# Tuning a minibinder against antibiotic biosynthesis monooxygenase

The target was antibiotic biosynthesis monooxygenase from Actinomycetes.

Target sequence: MLVFINRFTVSGDPLEFERAFAETAAHLTRQPGFIRYRLVRSTQDPHSYANVAEWETAAALREALRGPEFDDHARRLRELARSEPQFYEVVTETDAIRSRR

Starting binder sequence: SPFIPASPEDQKILAQAAPILGEIERDFKAGAPLEELKKKFDKVFKLLKKVDKETTLGKKVIQRGDLMYVTFITL

Predicted starting complex, target first:
């Protein structure tokens, strides 16, 4: 499992950024190997966001970002924000303790 | 995940691909045009198509190539 964290510094309207991101996410959530995402906003800086996403593999992520539909989404997002992508492997993972066997 | 060793043949291919990835990193830092970077990536991906994707070393080099492409070219 690949963890993808992309930090955004929004230079445009944050509401316009959130709408543009939602359209990009609607495309990406249909792609093979997508697991989940969360778009989060800083509680201290309303122009600072992060996408915290999970993909099955780096190959699945690369393939999902290929092609003209994603290129159009990426172009629009670049007009609204600067991004800083980083990639992580899970080292430790723990769920909430369940009382069932 | 279990360790799965690469064949001697795949080790030779991966030894060709990894230095080209290093060249791409240096070229990116030096401000090379994206089209020059794309040409070197094409060379790497042609090599990596020949490699068994289920070996520990094969997965590692393929992942490095894919994530570099996303970082330098796509995003």

Every verdict on binding, like every structure described here, came from a computed prediction rather than a measurement.

## Round 1: T55→S

The binder edit T55→S was predicted to be tolerated, ranking about level with the starting design. Position 55 lay in a loop, where neither threonine nor serine kept a lasting contact with the target. Removing a methyl group there presumably left the interface undisturbed. The starting design remained the parent, the best design so far and the basis for the next edit.

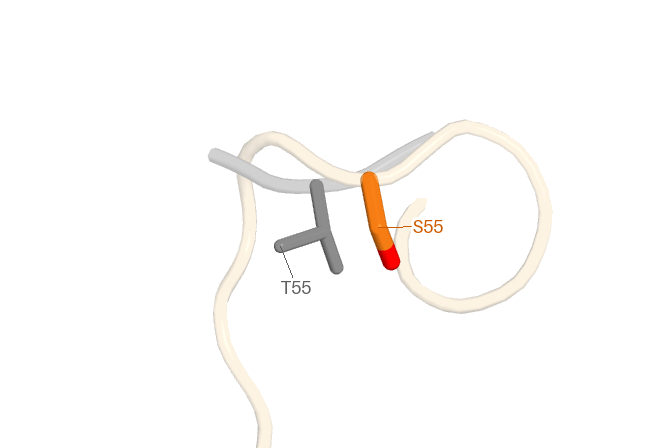
The binder's T55→S edit, with the old side chain in gray and the new one in orange; target residues, otherwise blue, are too distant to appear. Each close-up shows one of several predicted models, with close polar atoms joined by dashes; the text follows the consensus of the predictions, so the two can differ.

## Round 2: D66→Q and L75→I

Together, D66→Q and L75→I underperformed in silico and were dropped. In the parent, D66 on helix 3 rested against the target's A58 and R62 and formed a salt bridge with that arginine. The binder's terminal L75 lay against the target's F4, F70 and P85.

The variant could not be placed reliably on the target. Losing the negative charge at 66 or moving the side-chain branch at 75 might have been responsible, but the paired edits could not be separated.

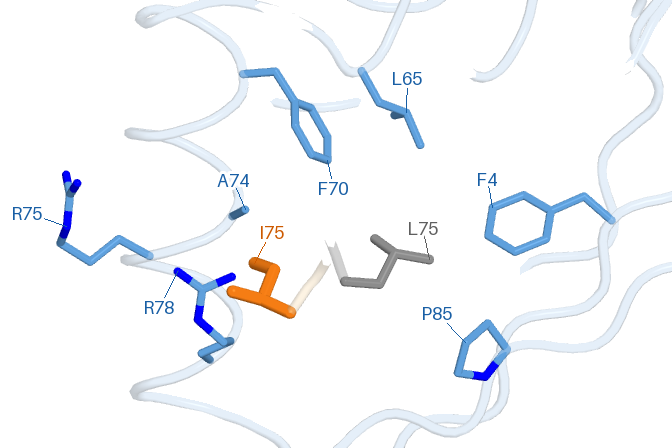
L75→I, with the variant overlaid on the parent's pose, among target residues including F4, F70 and P85.

## Round 3: Q63→L

With Q63→L, the modelled interface improved greatly, and the variant became the parent. On helix 3, glutamine had leaned on the target's A58 and hydrogen-bonded to its E89, whereas leucine only grazed A58.

That local change hardly explained the gain, which may have come from adjustments elsewhere. The binder's K38 gained a salt bridge with the target's D71, while its Y69 and V70 reached the target's L65 and F4, respectively. In exchange, the binder's T74 left the target's L65 and F70, and its L75 left F4.

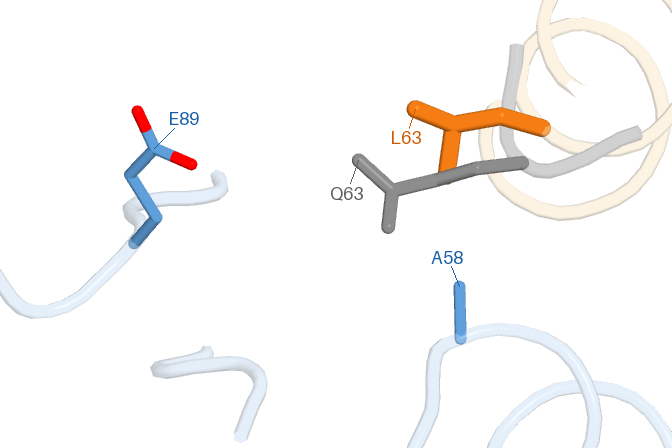
Q63→L beside the target's A58 and E89.

## Round 4: I73→M

I73→M was predicted to stabilize the complex and was carried forward. Near the end of helix 3, isoleucine had touched the target's L65 and F70 while its backbone hydrogen-bonded to the target's R78. Methionine kept only the backbone bond in this model. A flexible, unbranched side chain can suit such a nonpolar patch, but the contacts did not account for the improvement.

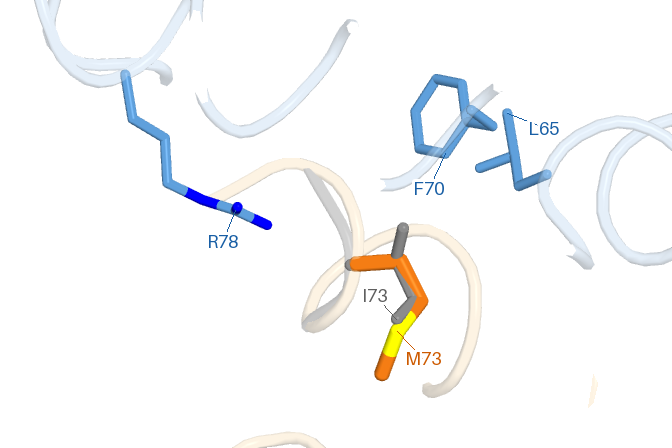
I73→M with the target's L65, F70 and R78.

## Round 5: F72→A and L75→K

The predicted effect of F72→A with L75→K was positive, and both edits entered the parent. Alanine at 72, on helix 3, merely brushed the target's R78, as phenylalanine had. Lysine at 75 preserved leucine's backbone hydrogen bond to R78 and its contact with the target's P85.

Nearby, the binder's M73 gained contact with the target's L65, and its T74 with the target's F4. The helix end may have settled more snugly, although neither edit could be credited alone.

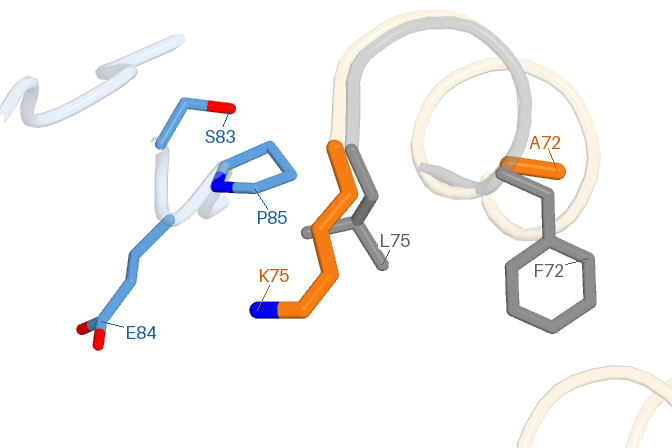
L75→K and F72→A, shown with the target's S83, E84 and P85.

## Round 6: L67→M

The modelled interface deteriorated with L67→M, so leucine stayed. From helix 3, leucine had spanned L2 and F87, both on strands of the target. Methionine retained F87 but lost L2. Since both side chains are hydrophobic, the difference probably lay in shape, with leucine's forked tip better able to meet both partners.

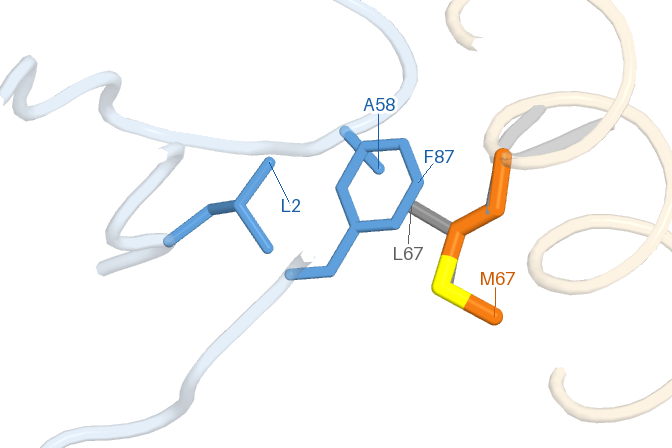
L67→M near the target's L2, A58 and F87.

## Round 7: F45→E and D66→L

Combining F45→E and D66→L was predicted to be severely damaging, and neither was kept. On helix 2, glutamate preserved phenylalanine's contact with the target's R62 and added salt bridges to R62 and R66. Leucine at 66 lay against the target's A58, L61, R62 and F87, but gave up aspartate's salt bridge to R62 and its hydrogen bond to the backbone of the target's A59.

The binder also shifted. Its K53 and I62 came into contact around the target's A59, while its L67, Y69 and V70 lost the target's L2, R66 and L61, respectively. The new salt bridges apparently could not make up for the disrupted arrangement.

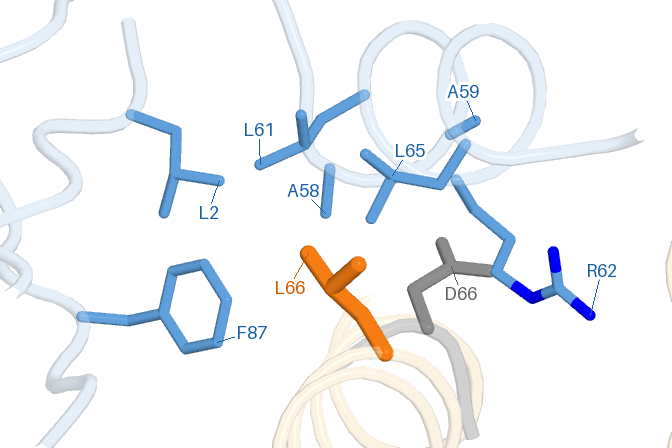
D66→L among target residues including A58, A59, L61, R62 and F87.

## Round 8: L34→E

L34→E had an essentially neutral predicted effect and was not adopted. On helix 2, leucine had only skimmed the target's R78. Glutamate formed a salt bridge with it, but also approached the target's negatively charged D71. The binder's A72 gained a backbone hydrogen bond to R78, while its M73 lost the target's L65. These gains and costs may have cancelled out.

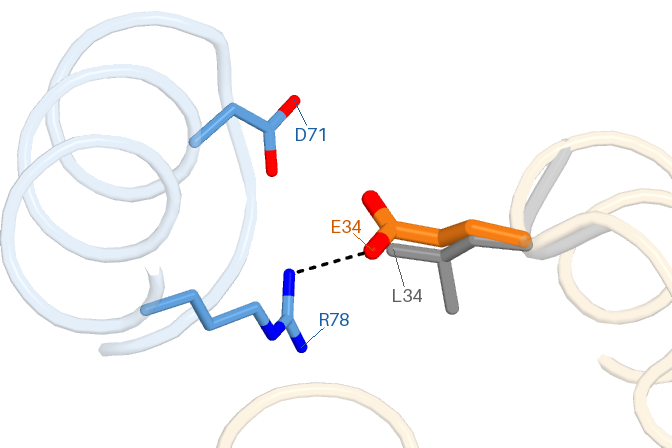
L34→E with the target's D71 and R78.

## Round 9: L34→I

The L34→I variant performed about as well as the parent in silico, and the parent stood. Isoleucine, like leucine, made only glancing contact with the target's R78. With both a charged and a nonpolar replacement tolerated, position 34 appeared to be peripheral.

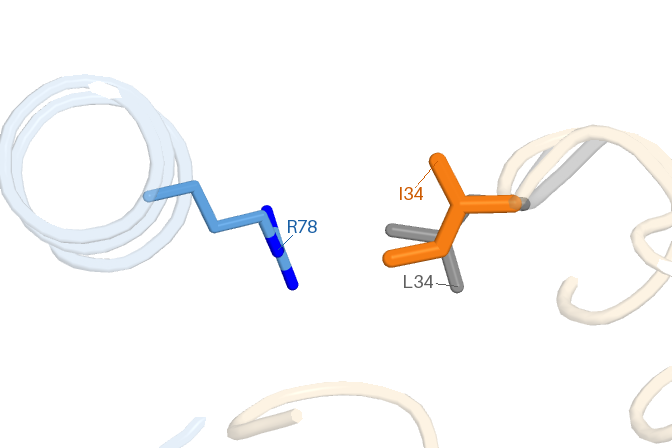
L34→I next to the target's R78.

## Round 10: F45→Y and L67→V

F45→Y paired with L67→V was predicted to destabilize the complex sharply, and the pair was discarded. Tyrosine lay against the target's R62 just as phenylalanine had. The shorter valine still touched the target's F87 but no longer reached its L2. The binder's Y69 also lost the target's L65, and its T71 lost the target's P85. The missing L2 contact echoed round 6, although this variant alone could not assign the blame.

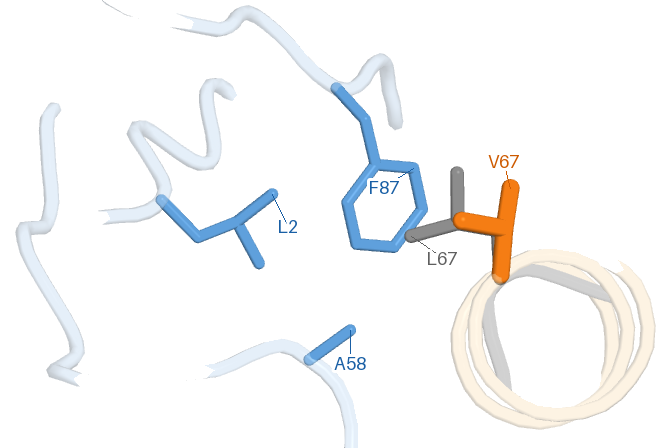
L67→V near the target's L2, A58 and F87.

## Round 11: F45→Y

On its own, F45→Y was predicted to be tolerated, leaving the parent unchanged. Either aromatic ring rested on the target's R62, and the added hydroxyl made no new contact. This pointed to L67→V as the likely cause of the previous round's large loss, though an effect peculiar to the combination remained possible.

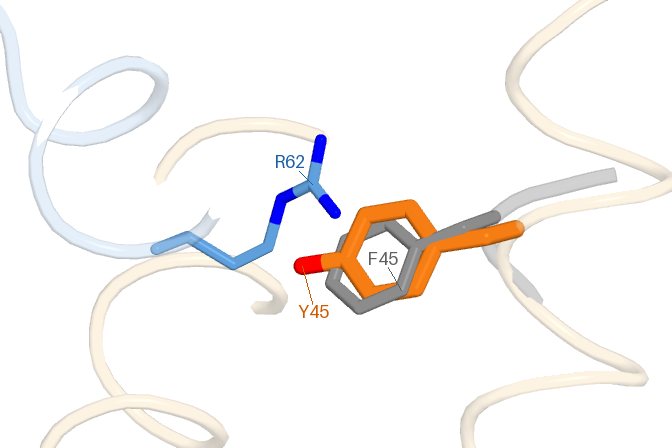
F45→Y beside the target's R62.

## Round 12: M73→I

Restoring isoleucine through M73→I gave a variant that underperformed in silico, so methionine was retained. In this comparison, both residues touched the target's L65 and F70 and hydrogen-bonded through the backbone to its R78. However, the binder's K75 lost its own backbone bond to R78. The result agreed with round 4 and suggested that methionine's advantage involved the seating of the helix end more than additional direct contacts.

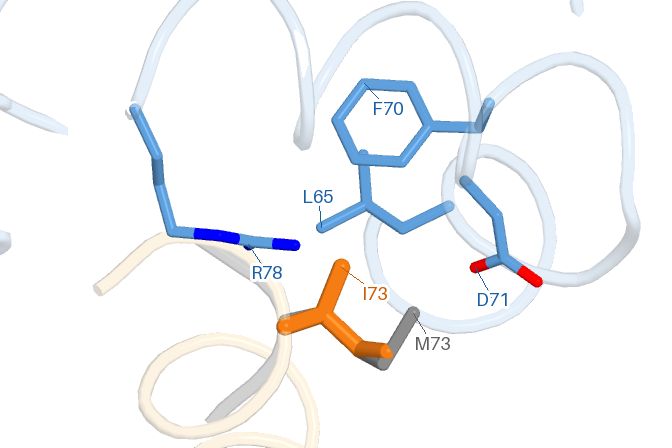
M73→I with the target's L65, F70, D71 and R78.

## Round 13: Y69→D

For Y69→D, the predicted effect was strongly negative, and tyrosine stayed. From helix 3, its ring had covered the target's R62, L65 and R66. With aspartate, no dependable binding arrangement emerged. An acid might seem a natural partner for neighbouring arginines, but this site probably needed a broad surface to lie against leucine and the arginines' long side chains.

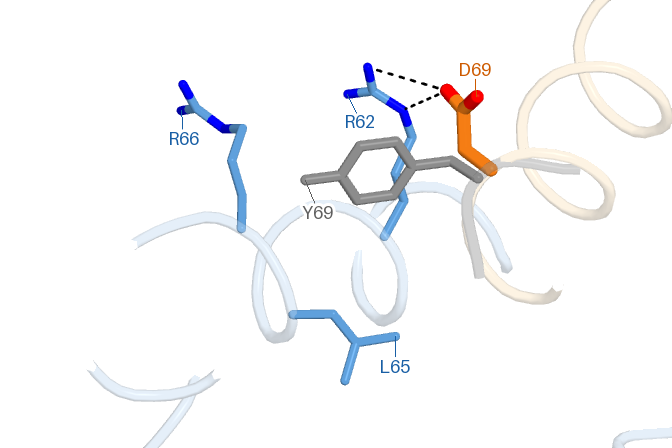
Y69→D with the target's R62, L65 and R66.

## Round 14: V70→E and T71→D

The variant carrying V70→E and T71→D underperformed by a wide margin in silico and was set aside. In the parent's helix 3, V70 nestled among the target's F4, L61, R62, L65 and F87, while T71 met the target's P85. The variant's position on the target was too uncertain for its contacts to be read. Burying negative charge in this largely nonpolar area was a plausible cause, since carboxylates are costly to strip of water, but neither edit was tested separately.

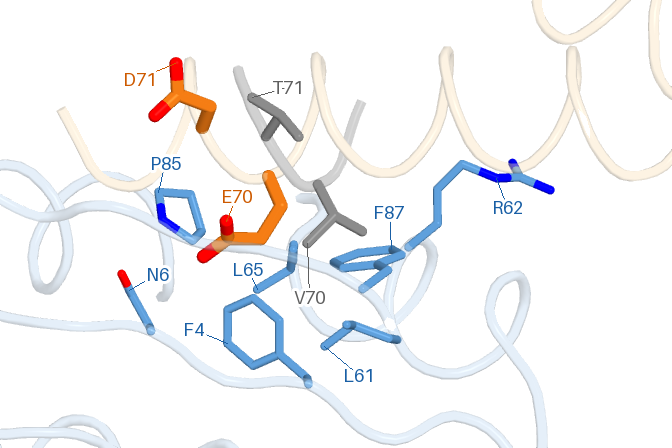
V70→E and T71→D among target residues including F4, L61, L65, P85 and F87.

## Round 15: T74→V and K75→Q

With T74→V and K75→Q, the modelled interface held roughly steady, and the parent was kept. At the end of helix 3, valine preserved threonine's contact with the target's F4 and its backbone hydrogen bond to the target's S83, and also reached P85. Glutamine kept lysine's contacts with the target's R78 and P85 and added a hydrogen bond to the backbone of S83. The extra contacts brought no clear predicted benefit, perhaps because interactions at an exposed chain end compete with water.

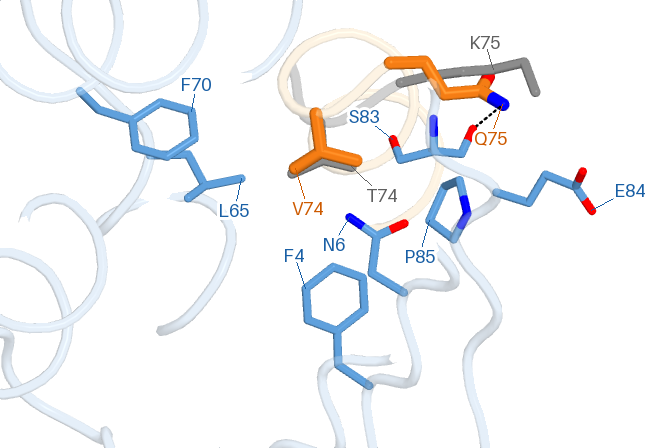
T74→V and K75→Q near target residues including F4, S83 and P85.

## Round 16: A72→W

A72→W was predicted to be damaging, so alanine remained. Despite its size, tryptophan made no more than alanine's faint contact with the target's R78, and the binder's M73 lost the target's L65. That contact had appeared when F72 was replaced in round 5, so a bulky ring at 72 may have hindered its neighbour's fit.

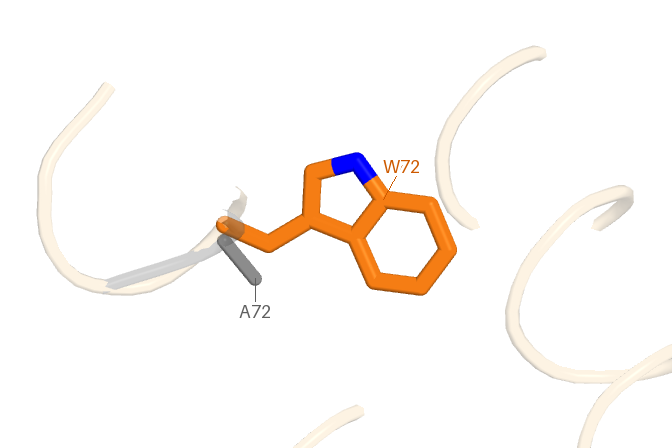
A72→W, with no target residue near enough to be drawn.

## The best design and what the target wants

The best design overall was the variant from round 5, carrying Q63→L, F72→A, I73→M and L75→K. It far outperformed the starting design in silico, and its interface was predicted with confidence.

Final binder sequence: SPFIPASPEDQKILAQAAPILGEIERDFKAGAPLEELKKKFDKVFKLLKKVDKETTLGKKVILRGDLMYVTAMTK

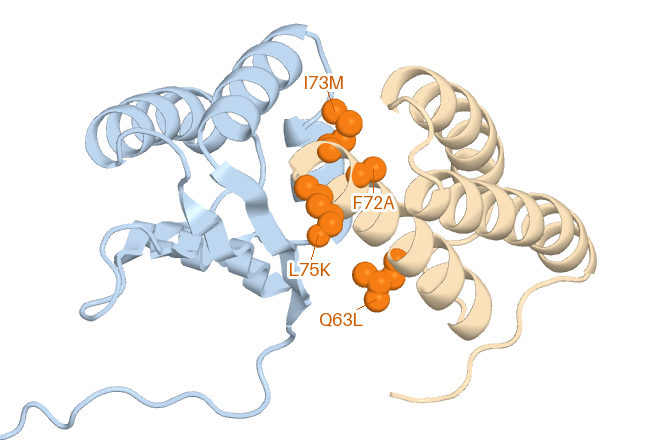
The whole final complex, with the target in pale blue, the binder in pale orange and the side chains that differ from the start as orange spheres.

The predictions favored an interface carried by the binder's helix 3, with a nonpolar centre. V70 sat among the target's F4, L61, L65 and F87, leucine at 67 bridged the target's L2 and F87, and aromatic Y69 covered the target's R62, L65 and R66. Methionine was preferred to isoleucine at 73, beside the target's L65 and F70. Leucine was much preferred to glutamine at 63, despite little direct contact.

Around that centre, the favored design paired its acidic D66 with the target's R62 and its basic K38 with the target's D71, although D66 was only edited alongside other positions and K38 never was. The backbone of binder residues 73 to 75 hydrogen-bonded to the target's R78 and S83. Either phenylalanine or tyrosine served at binder position 45, a small residue seemed best at 72, and positions 34 and 55 accepted the replacements tried.

The predictions argued against reshaping the binder's L67, placing tryptophan at 72, or introducing acids at 69 or at 70 and 71 together. Both variants lacking D66 also fell behind. Overall, they favored preserving the close fit of helix 3 over simply adding salt bridges or hydrogen bonds around it.